# Reading a minibinder's interface with a gene transfer agent family protein

The starting design is a 67-residue minibinder that lays two helices against a gene transfer agent family protein from Hyphomicrobiales.

Target: MAGFDARVTIPWADGDHVFRLALDQLLELQDKTDAGPMELMVRLRGQRWRVQDLRETIRLGLIGGGKPPAEALVLVRRYVDGRPLLESIPVALEIIVAALTMPEDAGGGKVAAEMETGASPPPPSTDAAPSSGLGPTPSEQ

Starting binder: NVKIDIRFITYAQRALTQAKINLKTRSKSKRAAIRRHIRILKIVIRLLKEELEVDIAEERRRRGRNP

Modelled complex:
Amino acid sequence: MAGFDARVTIPWADGDHVFRLALDQLLELQDKTDAGPMELMVRLRGQRWRVQDLRETIRLGLIGGGKPPAEALVLVRRYVDGRPLLESIPVALEIIVAALTMPEDAGGGKVAAEMETGASPPPPSTDAAPSSGLGPTPSEQ
Amino acid sequence: NVKIDIRFITYAQRALTQAKINLKTRSKSKRAAIRRHIRILKIVIRLLKEELEVDIAEERRRRGRNP
């Protein structure tokens, strides 16, 4: 009964793969990385990631998307461990963002504006964004 | 890192372009999944551009160009 479905299908590796971080996968991911999902996004986009952050996001995403755990591990070993790790950052971000965004049909389409490039949200170039939690970027005080 | 930020944005933009092509060329049964992927990619690109702006501003401060 996970009415909020975090599923996304991504052309990754050699084909389309379904990724989904449902609550169980998010809890395990948080345990394995010592970070909640928002902190994981900060790590991934800010080049503060650990190898575990990449591997576990993709592995648990595959499991939550329906892959048997052994198959998910084989894919991770072949296509994450066997390739430059930076290639996995955008895919890991897609998986986490999919887990954190509402489905497109949820009560009036808050995400619908993001579907259409014409009515895009305000550009994030304004500094007002953040973000009590965005991090250590302003390290110069 | 500015160069890495640009690399991630470029990757995500290429993925978005390919997904838009797929939307027009793949079977109708796949279109909802492709549209969701496009929405996710747009959000990812926005987040990466925000990081780029932060990294540019941080680099300016480090160089002393703009207090």

Helix 1 sits against target Gln47, Leu86, Ile89 and Pro90. Helix 2 follows the target helix bearing Leu93, Glu94, Val97 and Ala98, reaching a target strand around Ile10 at one end and target Arg45 at the other. All structures and binding effects here are computed estimates, not measurements. Each variant is made from the best design so far, called the parent.

## 1. Lys42Ile

Binder Lys42, on helix 2, makes no lasting contact with the target. The substitution leaves the complex's predicted stability about unchanged. The pose shifts, but isoleucine finds no steady partner either, which probably explains the indifference.

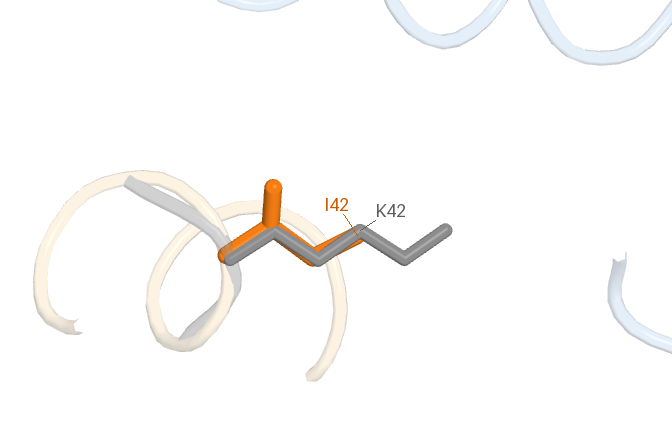
Lys42Ile, with the old side chain gray and the new one orange; target residues, blue in other close-ups, are too distant to appear. Dashes in these pictures mark polar contacts in a single prediction; a bond that most other predictions lack is treated as absent in the text.

## 2. Val44Arg

Binder Val44, on helix 2, nestles against target Leu93, Glu94 and Val97. With arginine here, the binder is predicted to grip far worse. No reliable pose emerges; presumably a long, charged side chain cannot fit this snug, largely nonpolar site.

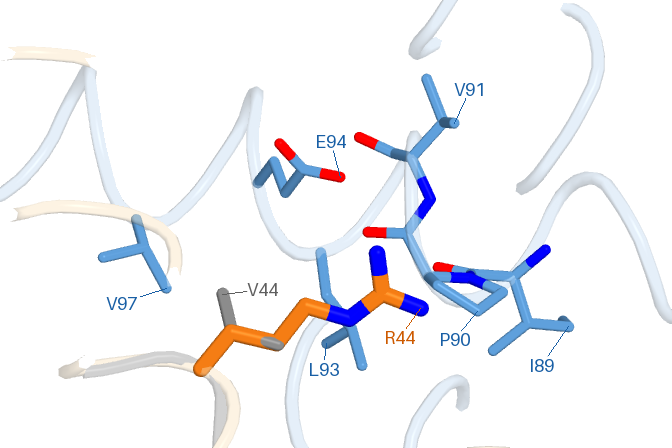
Val44Arg overlaid on the parent's pose, near target Leu93, Glu94 and Val97.

## 3. Arg26His/His37Phe/Ile43Lys

Binder loop residue Arg26 forms a salt bridge with target Asp16. On helix 2, His37 touches target Val8, Ile10 and Pro11 and hydrogen-bonds to Glu94, while Ile43 meets target Val97. Predicted affinity stands far below the parent's, with no dependable pose. Lost polar pairings or a charge beside Val97 could be responsible, but the effects cannot be separated.

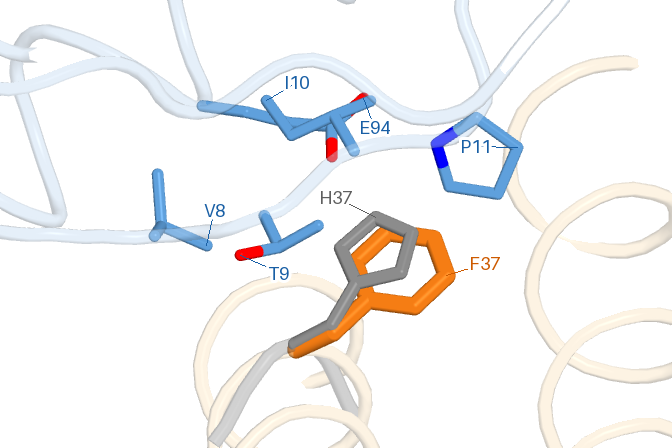
His37Phe overlaid on the parent's pose, near target Val8, Ile10, Pro11 and Glu94.

## 4. Ile43Leu

Binder Ile43 rests on target Val97. If we introduce leucine, predicted binding holds steady. Leu43 touches target Val97 and Thr101, so a similar hydrophobic side chain seems to do the same job. The parent stays.

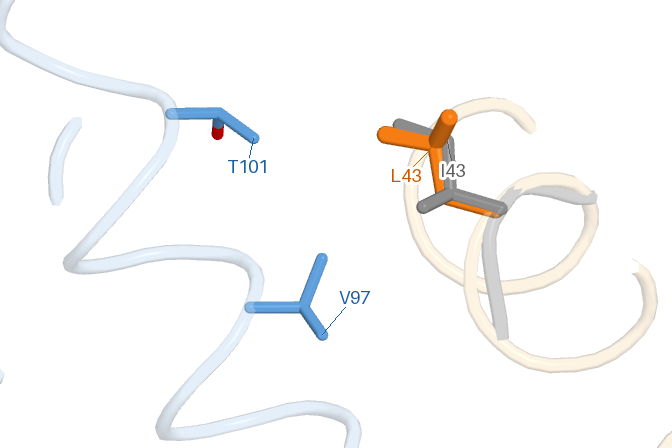
Ile43Leu beside target Val97 and Thr101.

## 5. Glu50Asp

Binder Glu50, on helix 2, only grazes target Arg45. The computed verdict on shortening it is neutral. Aspartate keeps both the charge and the marginal contact, so there is apparently little at stake.

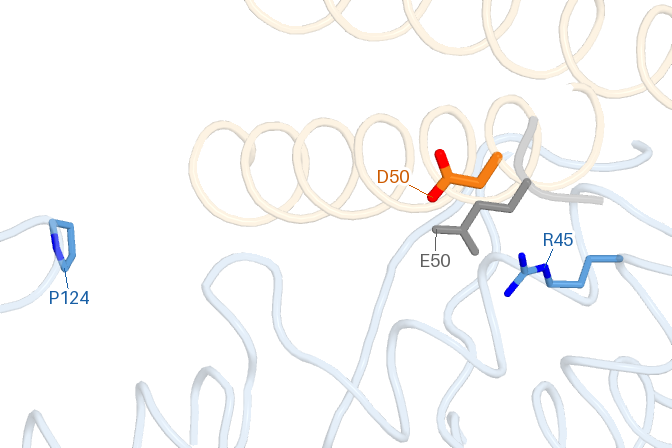
Glu50Asp with target Arg45 and Pro124.

## 6. Glu53Gln

Binder Glu53, further along helix 2, has no regular target partner. The binder with glutamine is a predicted hit comparable to the parent. Gln53 is also unengaged, and a new hydrogen bond from binder Arg36 to the backbone of target Asp5 brings no evident benefit.

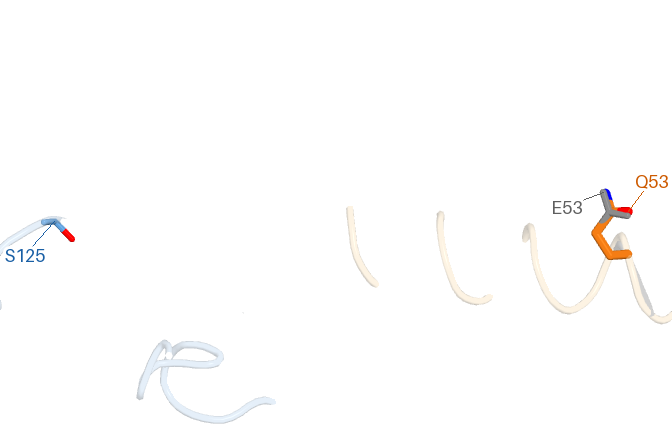
Glu53Gln with target Ser125.

## 7. Phe8Tyr

Binder Phe8, on helix 1, lies against target Leu86, Ile89 and Pro90. The substitution is predicted to stabilize the complex. Tyr8 keeps target Leu86 and Ile89, trades Pro90 for Gln47, and hydrogen-bonds to Trp49. Its hydroxyl likely suits the polar rim of this hydrophobic patch. This variant becomes the parent.

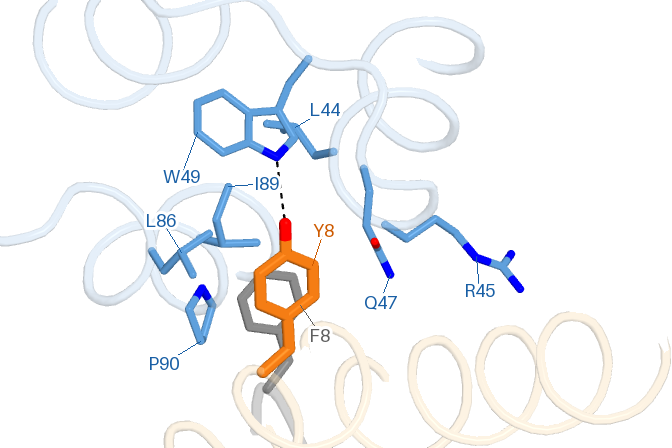
Phe8Tyr among target Gln47, Trp49, Leu86, Ile89 and Pro90.

## 8. Asp5Gln

Binder Asp5, on helix 1, hydrogen-bonds to target Gln47. With glutamine, the modelled grip is about the same. Gln5 keeps that bond and adds one to the backbone of target Arg45, while binder Ile4 gains target Leu86 and binder Val44 loses target Val97. These changes may cancel, and the parent stays.

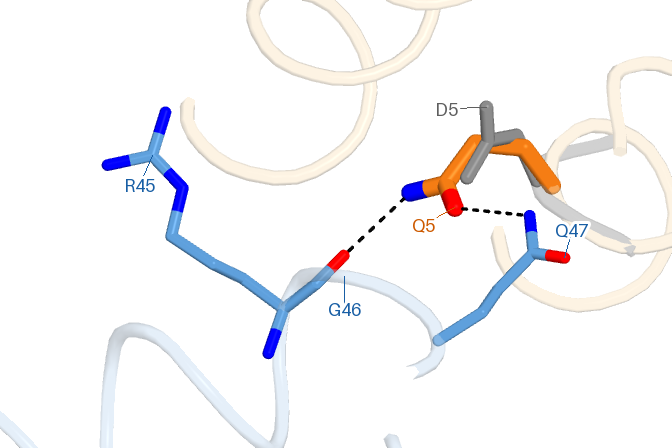
Asp5Gln beside target Arg45, Gly46 and Gln47.

## 9. Tyr11Lys

In this parent, Tyr11 on binder helix 1 covers target Leu86 and Glu87. Predicted affinity after the substitution falls below the parent's. Lys11 touches target Glu87 and Pro90 without forming a salt bridge, and binder Ile40 loses target Val8. A flexible, charged chain probably covers this surface less well than the ring.

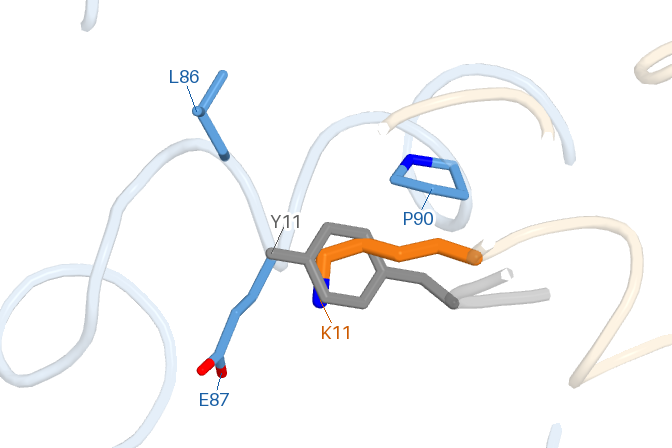
Tyr11Lys against target Leu86, Glu87 and Pro90.

## 10. Asn1Ser/Asp5Gln/Arg36Lys

Binder Asn1, through its backbone, and binder Asp5 both hydrogen-bond to target Gln47. Arg36 on helix 2 bonds to the backbone of target Arg7 and touches Pro103. If we introduce all three substitutions, we see tighter predicted binding, and all are carried forward.

Ser1 and Gln5 retain the Gln47 bonds, and Gln5 adds the backbone of target Arg45. Lys36 bonds to the backbones of target Asp5 and Arg7, pairs with that aspartate's charge and touches Met102. Binder Tyr8 also gains a bond to the backbone of target Gly46. Asp5Gln alone was neutral, suggesting that the other substitutions, or the combination, matter.

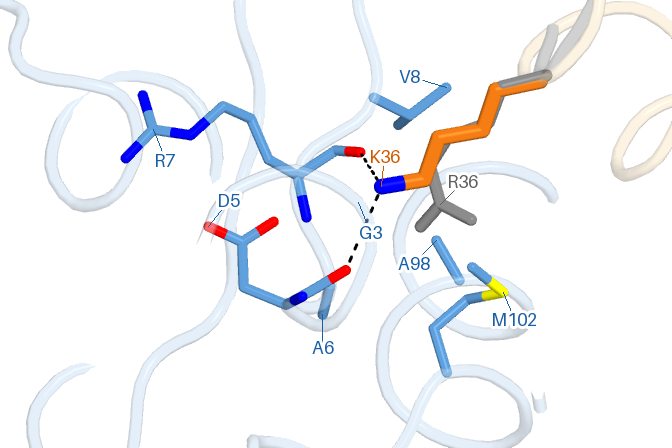
Arg36Lys near target Asp5, Arg7 and Met102.

## 11. Leu48Phe

Binder Leu48, on helix 2, contacts target Arg45 and Leu93. The computed verdict is a gain. Phe48 holds both and extends to target Ile89 and Pro90, so the larger ring plausibly fills nonpolar space that leucine leaves open. This is the new parent.

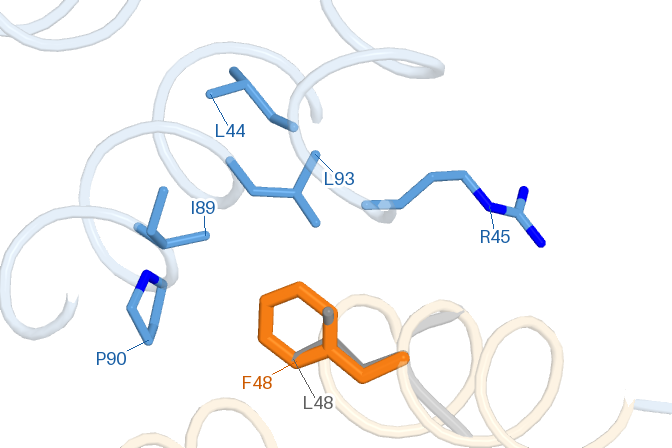
Leu48Phe among target Arg45, Ile89, Pro90 and Leu93.

## 12. Tyr8Lys

Binder Tyr8 touches target Gln47, Leu86 and Ile89, and hydrogen-bonds to Trp49 and the Gly46 backbone. The lysine variant is predicted to be a comparable hit. Lys8 still touches target Ile89 and bonds to the backbones of Leu44, Arg45 and Gly46, which may compensate for the lost ring. The parent keeps tyrosine.

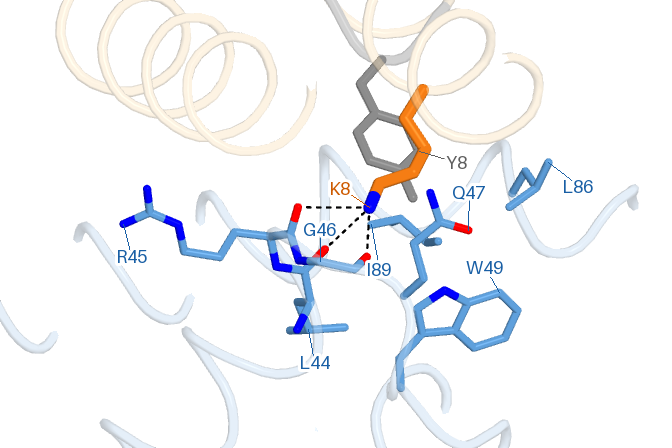
Tyr8Lys beside target Leu44, Arg45, Gly46, Trp49 and Ile89.

## 13. Ala12Ile/Lys49Trp/Glu51Leu

Binder Ala12, on helix 1, sits on target Pro90. On helix 2, Lys49 has no steady partner, while Glu51 touches target Gly46 and forms a salt bridge with Arg45. Together the substitutions are predicted to destabilize the complex severely.

The binder shifts: Ile12 merely brushes Pro90, Trp49 stays unengaged, and Leu51 touches Arg45 without the charge pairing. Binder Ser1 and Gln5 lose their hydrogen bonds to the target. Crowding at position 12 and the missing salt bridge are plausible causes, though neither is isolated.

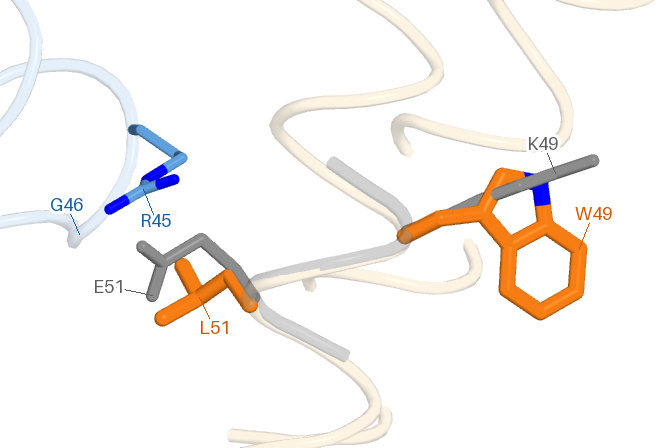
Glu51Leu and Lys49Trp, with target Arg45 and Gly46.

## 14. Tyr11Met/Ala33Arg/His37Arg

Binder Tyr11 covers target Leu86 and Glu87. On helix 2, Ala33 skims target Thr9, and His37 meets target Ile10, Pro11 and Glu94. With these substitutions, the binder is expected to grip about the same. In a shifted pose, Met11 touches target Pro90 and Arg33 remains peripheral. Arg37 lies along target Val8, Ile10 and Pro11 and forms a salt bridge with Glu94, perhaps preserving histidine's role. None is retained.

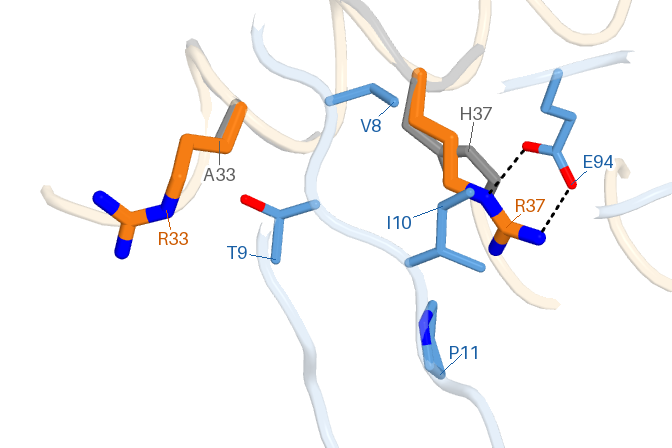
His37Arg and Ala33Arg near target Thr9, Ile10, Pro11 and Glu94.

## 15. Ser1Lys

Ser1, at the binder's N-terminus, hydrogen-bonds through its backbone to target Gln47. Predicted affinity with lysine stands far below the parent's. Lys1 keeps the bond and also leans on Gln47, so the contacts do not explain the loss.

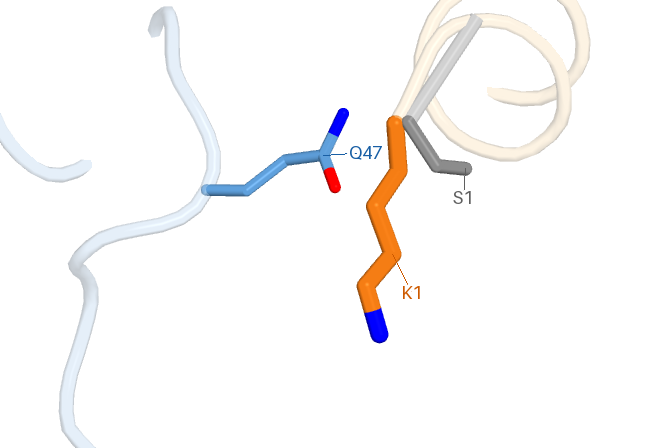
Ser1Lys beside target Gln47.

## 16. Ser1Glu/Tyr8Glu/Ile40His

Binder Ser1 bonds to target Gln47, and binder Tyr8 spans the target patch from Trp49 to Leu86 and Ile89. Ile40 on helix 2 contacts target Val8, Glu94, Val97 and Ala98. If we replace all three, predicted binding stays about level.

The pose shifts and Glu1 disengages. Glu8 keeps only target Leu86 and Ile89, and His40 only target Glu94 and Ala98. Binder Gln5 and Arg39 gain packing against target Gln47 and Glu104, respectively, but that hardly explains why the losses cost so little. The parent stays.

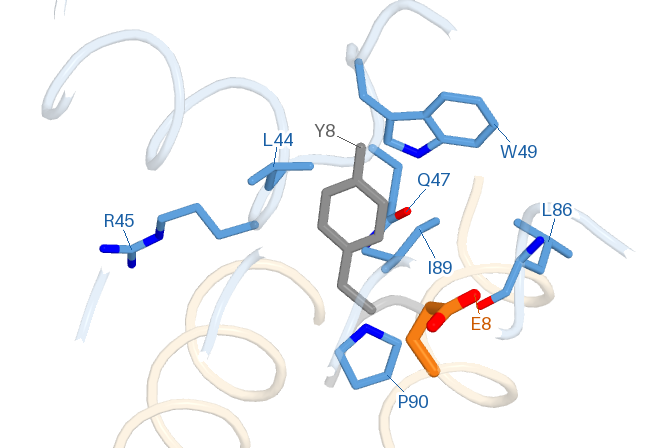
Tyr8Glu among target Gln47, Trp49, Leu86 and Ile89.

## The best design and what this target wants

The best design is variant 11, carrying Asn1Ser/Asp5Gln/Phe8Tyr/Arg36Lys/Leu48Phe. It is predicted to bind far better than the start, with a confidently modelled interface.

Final binder: SVKIQIRYITYAQRALTQAKINLKTRSKSKRAAIRKHIRILKIVIRLFKEELEVDIAEERRRRGRNP

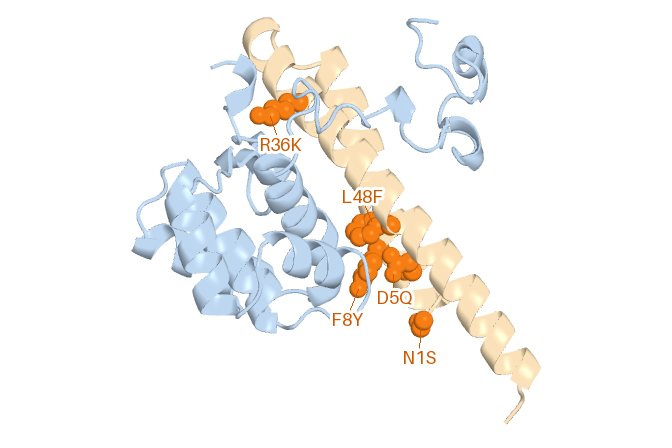
The final complex, with the target pale blue, the binder pale orange and side chains that differ from the start as orange spheres.

The predictions favor a hydrophobic face on binder helix 2: compact Val44 against target Leu93 and Glu94, aromatic Phe48 reaching target Ile89 and Pro90, and isoleucine or leucine at position 43. On helix 1, they prefer tyrosine to phenylalanine at position 8, although lysine holds level, as does glutamate in one combination. At position 11 they prefer tyrosine to lysine.

Around this core, the favored design pairs binder Ser1 and Gln5 with target Gln47, and binder Lys36 with the target backbone at Asp5 and Arg7; these three are supported only as a set. It also retains binder Arg26, His37 and Glu51 opposite target Asp16, Glu94 and Arg45, respectively.

The predictions argue most strongly against arginine at binder position 44, lysine at position 1, and the combinations that remove those polar pairings while adding charge at position 43 or bulk at position 12.